# Fitting a minibinder to alkaline shock protein 23

How can a small protein cover an oily surface while also satisfying the polar groups around it? That is the problem posed by this largely helical site on alkaline shock protein 23 from Clostridiaceae, where valine, isoleucine and methionine lie among hydroxyl groups and charges. The structures and binding effects here all come from computation, and experiments might disagree.

Target sequence, possibly a single domain: MDENINVTEEVGSVRIASDVITVIASIAATEIKGVASLGGKDFAEKFGVKSASKGVKVQVSEEDTTIDIHLVIEYGVKILDVASKVQQNVKKSVETMSGLSVSCVNVHVQGITMPKEDKAE

Starting binder, 89 residues: SPLLKEYAKIFSALFSFMGEVMRANPGLSEEEKEERMKAYYRIYKRLAERLIEESGEDIKYKARLYRDKDGNLVLDFKLIKYKFRLRAN

The predicted pose of the binder on its target:
């Protein structure tokens, strides 16, 4: 029953599987210059590997959709600028592709990459 | 490869999702249809690029968004190992 396609919705309204929205949000977030990777609570502890949906959690209701995104930011970027661009691009992408209303995109900066030669000075 | 199987499921889910959303919203203006199809085109390309990067395999993709003779937007997407064709009406 998890194929995100359900015969119960036929009249102008779409029930959207959170898994697909998670993938859309993940891609939209990583498109933003300054985002190094997506992280998660168990990213460094359990897997340490890339996946299409890590670091993204989506909650969908009839009235709104809330998205939580965990990021690792590149060294030397303006964190708030990157976070704002992530919020905007994720909201726009999800709304455009799903037709859902996204009320909130929460961006959680989990860390910053270390440049290989950041101690040159 | 397990990573390629995971991505195949994701591409399939996106294809099904696009079909459901387009059917659920038949009254879109031409501008809204175009904006939506451009978003799908972009997401498909990025997803393919992520697969290539993560897998390290010699996989390539070809993606086109164009209007056919009847004016319908067509998203034509192909991975060079697997061929997928999507049609949005």
């Amino acid at each position: 029953m998890d194929e995100n396609i359900n015969v119960t919705e036929e009249v102008g309204s779409v029930r959207i599987a959170s898994d697909v929205i998670t993938v859309i949000a993940s891609i939209a977030a990583t498109e933003i210059k300054g985002v190094a990777s997506l992280g998660g609570k168990d990213f460094a502890e359990k897997f340490g590997v890339k996946s299409a949906s890590k670091g993204v959690k989506v909650q969908v209701s009839e009235e709104d959709t809330t998205i939580d995104i965990h990021l690792v930011i590149e060294y030397g970027v303006k964190i708030l600028d990157v976070a704002s661009k992530v919020q905007q691009n994720v909201k726009k992408s999800v709304e455009t592709m799903s037709g859902l209303s996204v009320s909130c995109v929460n961006v959680h900066v989990q860390g910053i990459t270390m440049p290989k030669e950041d101690k040159a000075e | 490869s397990p990573l390629l199987k995971e991505y195949a499921k994701i591409f399939s889910a996106l294809f099904s999702f696009m079909g459901e959303v387009m059917r659920a919203n038949p009254g879109l203006s031409e501008e809204e249809k175009e904006e939506r199809m451009k978003a799908y085109y972009r997401i498909y390309k990025r997803l393919a690029e992520r697969l290539i990067e993560e897998s390290g395999e010699d996989i390539k993709y070809k993606a086109r968004l164009y209007r056919d003779k009847d004016g319908n937007l067509v998203l034509d997407f192909k991975l060079i190992k697997y061929k997928f064709r999507l049609r949005a009406n």

Each variant is made from, and compared with, the parent: the best design so far. Mutations are always in the binder, and the target's residues are identified as such.

## 1. F17M+R46I

Problem: What does F17M+R46I, with a mutation in each of the first two helices, do?

Solution: The variant is predicted to bind worse. M17 still meets target V20 and S98, exchanging target I16 for M97. I46 keeps the packing against target I27 and E31 but, being uncharged, loses the salt bridge to E31. The binder shifts, and R50 loses its hydrogen bond to the target A52 backbone. Either mutation could be responsible.

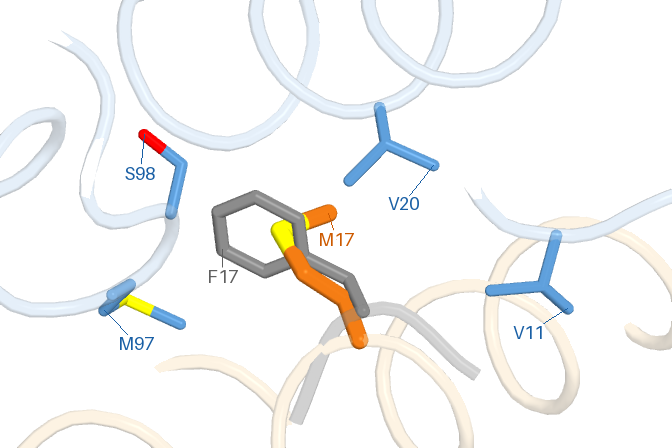
F17M near target V20, M97 and S98, with the old binder laid onto the new pose; close-ups show old side chains gray, new ones orange and target residues blue. Dashes in these pictures mark polar contacts in a single prediction; the description keeps to bonds found in a majority of the models.

## 2. F17S

Problem: How does a small polar side chain fare in helix 1 with F17S?

Solution: It makes a poorer predicted binder. The phenyl ring rests against target I16, V20 and S98, whereas serine only grazes V20, probably leaving this mostly nonpolar patch underfilled. As the binder moves, R50 also loses its hydrogen bond to the target S26 backbone.

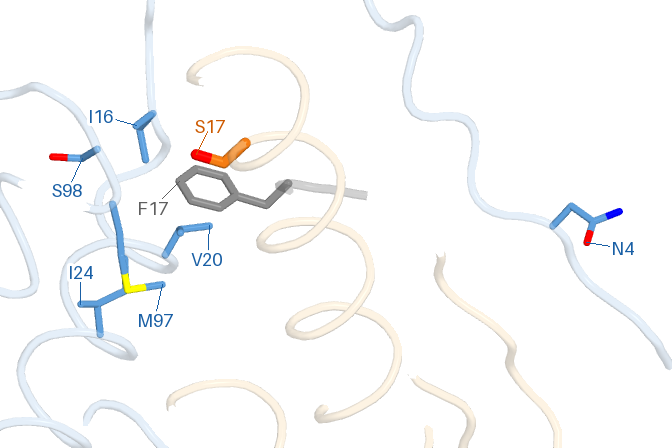
F17S with target I16, V20 and S98.

## 3. F17W

Problem: What about a larger aromatic ring, F17W?

Solution: This is expected to be a weaker binder. Tryptophan keeps target V20 and S98 and reaches target I21 and I24, but leaves I16. The binder repositions, bringing F15 against target V7. These new contacts do not explain the decline, though phenylalanine's shape may simply fit better.

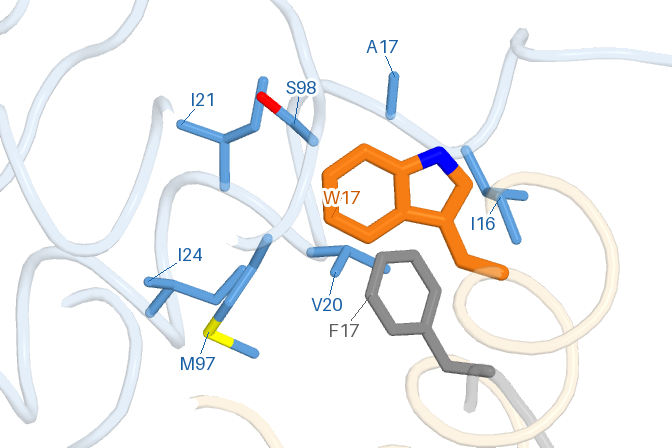
F17W with target I16, V20, I21, I24 and S98.

## 4. F17S+V21A

Problem: What follows when F17S+V21A shrinks side chains a helical turn apart?

Solution: Predicted binding is worse. In an altered pose, S17 retains only target I16, A21 still meets target S98, and I10 gains target V49. Since F17S alone is also unfavorable, the missing ring may be explanation enough.

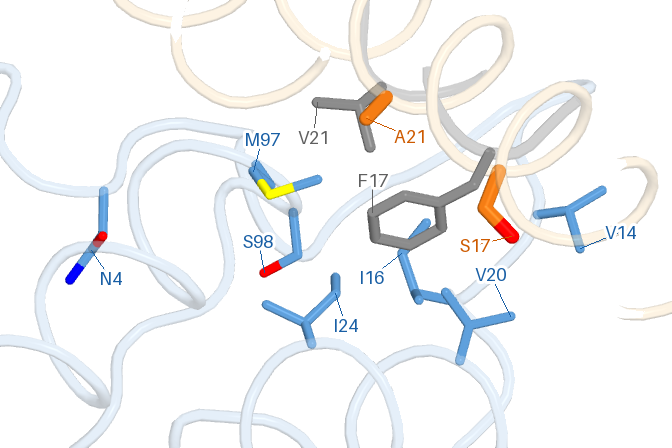
F17S+V21A with target I16, V20 and S98.

## 5. L14R

Problem: How does L14R, a positive charge in helix 1, affect the design?

Solution: The variant is a far poorer predicted binder. The parent's leucine lies against target I24, while the arginine variant cannot be placed reliably. A likely reason is the cost of burying a charge against hydrocarbon.

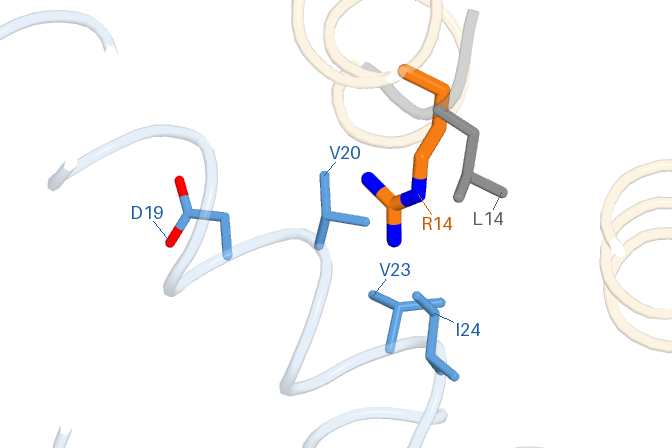
L14R with target V20, V23 and I24.

## 6. Y40A

Problem: What happens when Y40A removes a ring from helix 2?

Solution: The variant is predicted to bind better and becomes the parent. Tyrosine packs against target M97 and hydrogen-bonds to its backbone; alanine hardly reaches it. However, the binder resettles with M18 and Y44 against that methionine, which may compensate, even though R50 loses its bond to the target A52 backbone.

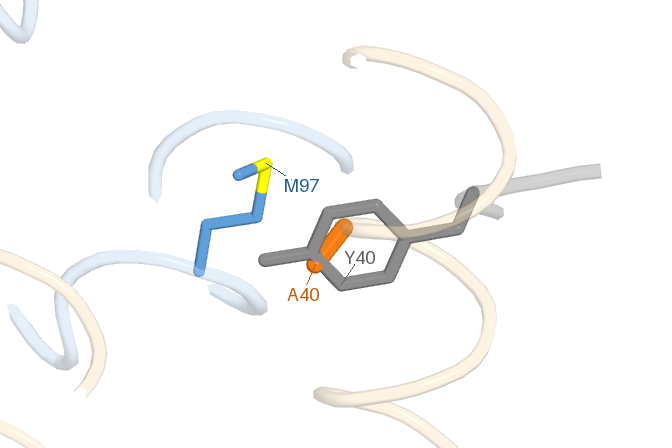
Y40A with target M97.

## 7. A39G

Problem: What is the effect of deleting a methyl group in helix 2 with A39G?

Solution: A much weaker binder is expected. Alanine nestles against target T96 and M97, but glycine only brushes M97. In the shifted complex, Y44 leaves target M97, and R50 leaves target I27 while regaining the target A52 backbone. Glycine probably both opens a gap and loosens the helix.

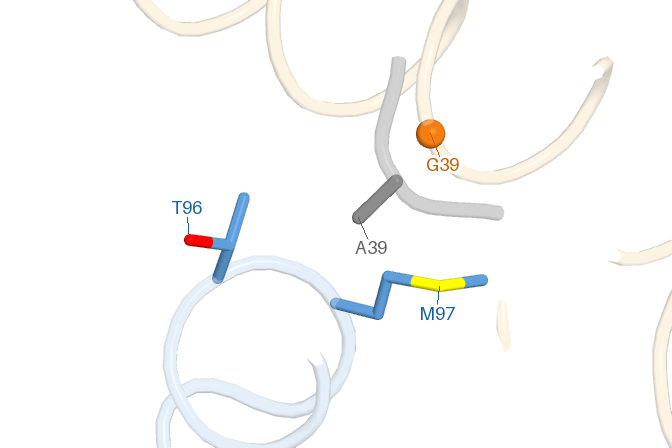
A39G with target T96 and M97.

## 8. E6A+N25Q

Problem: How does E6A+N25Q, in helix 1 and a loop, compare?

Solution: It is a better predicted binder, and both mutations carry forward. A6 skims target G48 and V49, as glutamate does, and also target F47. The longer Q25 just reaches target S98 and G99, where asparagine has no steady contact, and I10 gains packing against target V49. Removing a charge beside a nonpolar loop may help, but neither mutation is tested alone.

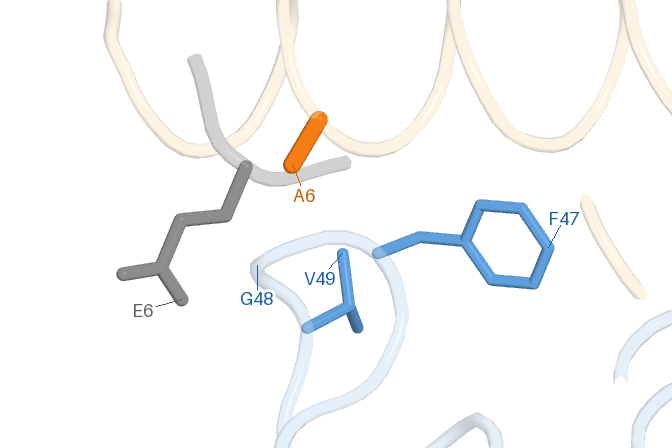
E6A with target F47, G48 and V49.

## 9. A39Y

Problem: What does the bulkier side chain of A39Y do?

Solution: The variant is predicted to bind far worse, and no dependable pose emerges. The space alanine occupies against target T96 and M97 is probably too tight for a ring. Together with the glycine result, this suggests a close fit around a methyl group.

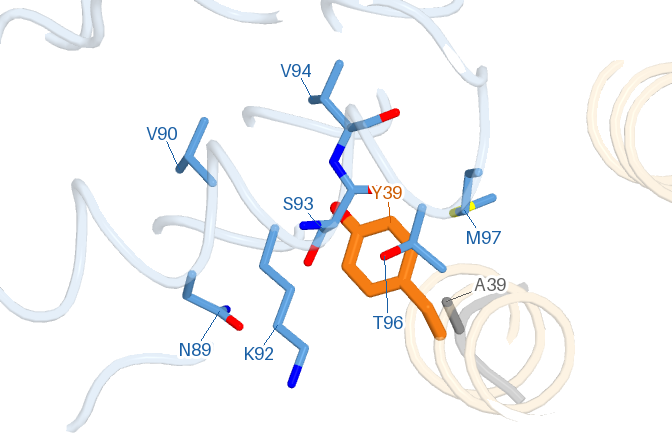
A39Y near target S93, T96 and M97, with the variant laid onto the parent's pose.

## 10. K38R

Problem: Does K38R, exchanging positive side chains in helix 2, matter?

Solution: Predicted binding is about the same, so the parent stays. Neither side chain holds a steady contact with the target, and the charge is conserved. E35 gains packing against target T96 without evident benefit.

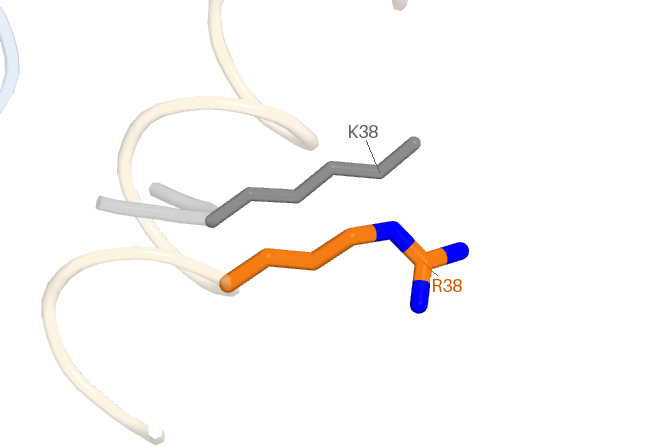
K38R, with no target residue close enough to draw.

## 11. E34L+R50Q

Problem: What comes of removing opposite charges from helix 2 with E34L+R50Q?

Solution: The result is a poorer predicted binder. Position 34 has no lasting target contact either way. R50 hydrogen-bonds to target S26 and T30 and to the backbones of target S26 and S51, while lying against target I27. The shorter glutamine merely grazes target I27, S51 and A52. That lost network is the likelier cause, though E34L may contribute.

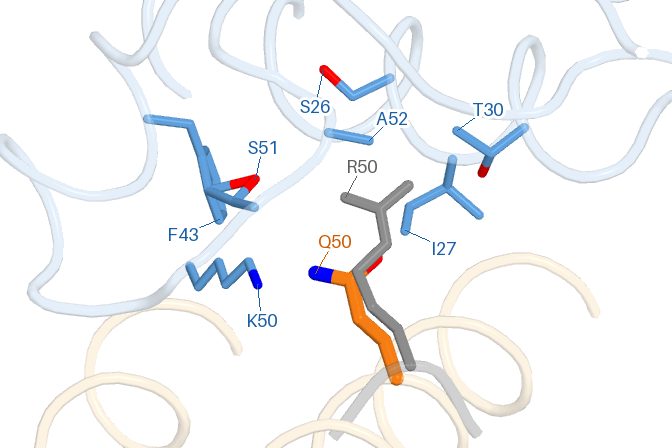
R50Q with target S26, I27, T30, S51 and A52.

## 12. R50K

Problem: And if the position keeps its charge, as in R50K?

Solution: This too is expected to be a weaker binder. Lysine makes no steady target contact, the binder shifts, and I10 loses target V49. Charge alone seems insufficient: arginine's branched guanidinium group can donate hydrogen bonds across a span that neither lysine nor glutamine matches.

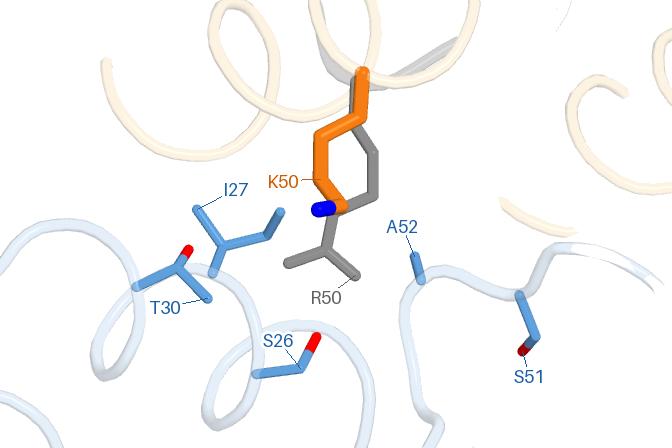
R50K with target S26, I27, T30 and S51.

## 13. A13G+R36Q

Problem: How does the design respond to A13G+R36Q, in helices 1 and 2?

Solution: It is predicted to bind much worse, with no trustworthy pose. In the parent, A13 sits against target F47, while R36 packs against target T96 and hydrogen-bonds to its backbone. Glycine may weaken helix 1 and glutamine may fall short of that backbone, but their effects cannot be separated.

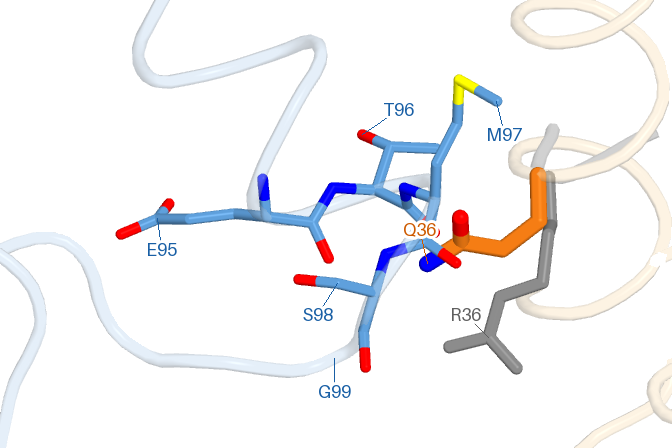
R36Q near target T96 and M97, with the variant laid onto the parent's pose.

## 14. I10W+L14Y

Problem: What happens when I10W+L14Y adds aromatic rings to helix 1?

Solution: A far weaker binder is expected, and its placement is uncertain. The parent's I10 fits against target V23, F47 and V49, and L14 against target V20 and I24. One or both rings may crowd this closely packed surface.

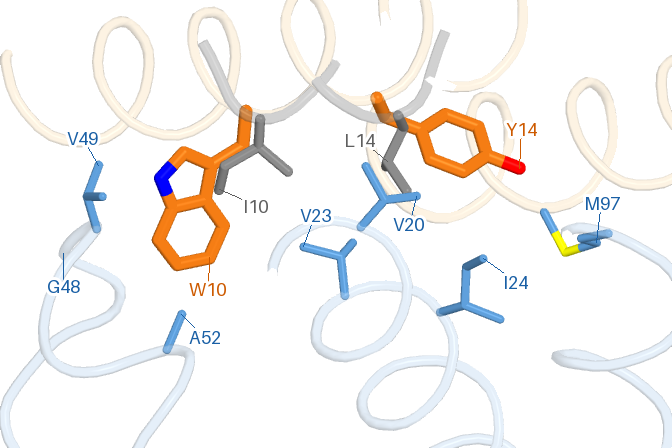
I10W+L14Y with target V20, V23, I24 and V49.

## 15. F15A+A40Y

Problem: What does F15A+A40Y, trimming helix 1 and restoring tyrosine to helix 2, do?

Solution: The variant is a better predicted binder and becomes the parent. Position 15 has no steady target contact before or after. Y40 recovers its packing and backbone hydrogen bond with target M97, and E35 gains a salt bridge to target K92 and packing against target T96. Meanwhile, M18 leaves target M97 and A39 leaves target T96. Alanine was preferred at 40 earlier, so tyrosine's value may depend on the surrounding sequence, or the gain may come from F15A.

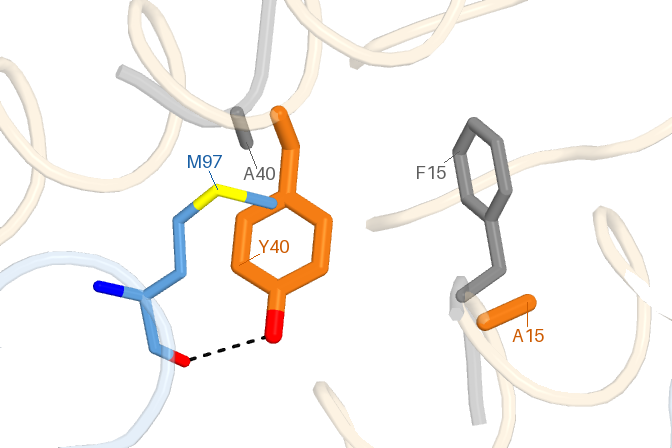
F15A+A40Y with target M97.

## 16. R42K+K83R

Problem: How does R42K+K83R, swapping basic residues in helix 2 and strand 3, fare?

Solution: It is predicted to bind worse. K42 preserves the salt bridge to target E31 but loses arginine's packing there and its hydrogen bond to target S93; R50 also leaves target I27. Position 83 makes no steady target contact in either form, so R42K is the likelier cause, though not isolated.

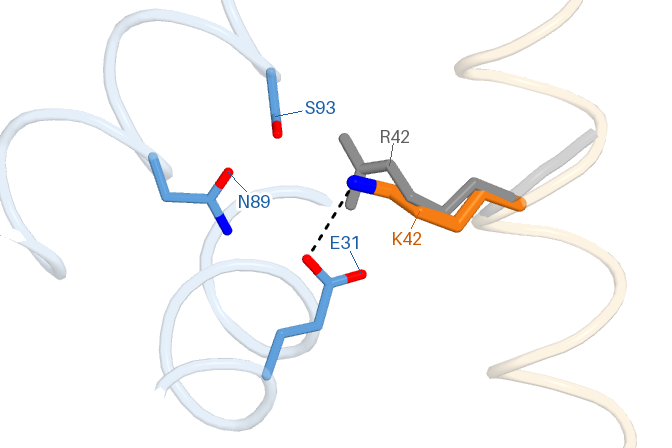
R42K with target E31, N89 and S93.

## 17. Y82L

Problem: What is the effect of Y82L in strand 3?

Solution: Predicted binding is essentially unchanged, and the parent is kept. The pose moves, but neither tyrosine nor leucine steadily engages the target, which probably explains the tolerance.

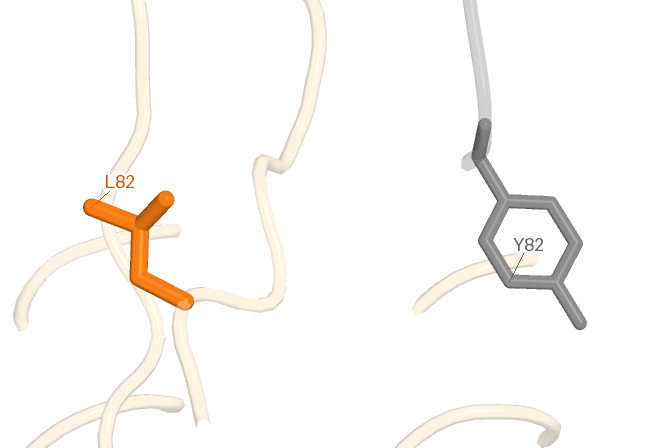
Y82L, with the old binder laid onto the new pose and no target residue close enough to draw.

## 18. K9E+Y40L

Problem: What follows from K9E+Y40L, a charge reversal paired with an aliphatic replacement?

Solution: This is a far poorer predicted binder. E9 loses lysine's faint contact with target F47. Leucine still packs against target M97 but has no hydroxyl to bond to its backbone. Y7 loses its hydrogen bond to target S51, E35 its salt bridge to target K92, and F17 its contact with target A17. New packing by F17, M18 and R36 apparently does not compensate. Since Y40A also removes the hydroxyl yet improves the prediction, that loss alone is a doubtful explanation.

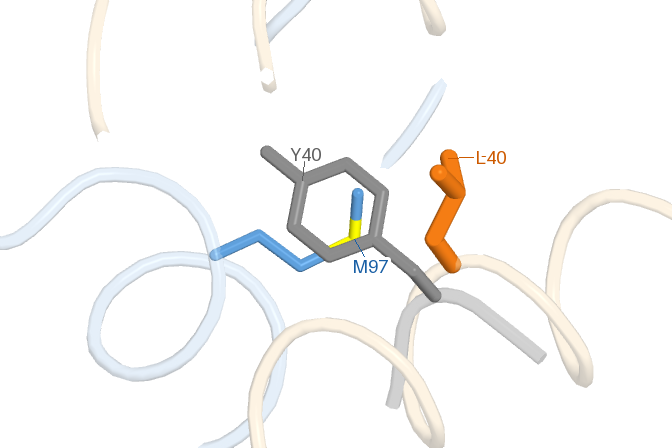
Y40L with target M97.

## What this target wants

The best design is variant 15, a far better predicted binder than the start, with a confidently modelled interface. It carries E6A+F15A+N25Q, with position 40 back to tyrosine.

Final sequence: SPLLKAYAKIFSALASFMGEVMRAQPGLSEEEKEERMKAYYRIYKRLAERLIEESGEDIKYKARLYRDKDGNLVLDFKLIKYKFRLRAN

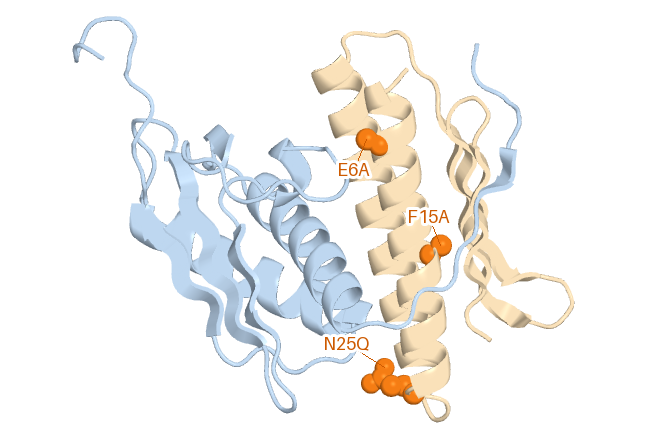
The final complex, with the target pale blue, the binder pale orange and side chains that differ from the start as orange spheres.

The predictions favor closely fitting nonpolar side chains on binder helix 1: I10 against target V23, F47 and V49, L14 against target V20 and I24, and phenylalanine at 17 against target A17, V20 and S98. On helix 2 they favor alanine at 39, beside target M97. I43 and L47, never varied, cover target I27. Position 40 can be tyrosine or alanine, apparently depending on context.

For the polar groups, they favor arginine at 50, bonding to target S26, T30 and S51. The support for R36 at the target T96 backbone, and for R42 and R46 at target E31, comes only from paired mutations. E35 adds a salt bridge to target K92.

The predictions argue against a charge at 14, glycine or a large ring at 39, aromatic rings at 10 and 14 together, and treating lysine as equivalent to an arginine that hydrogen-bonds to the target.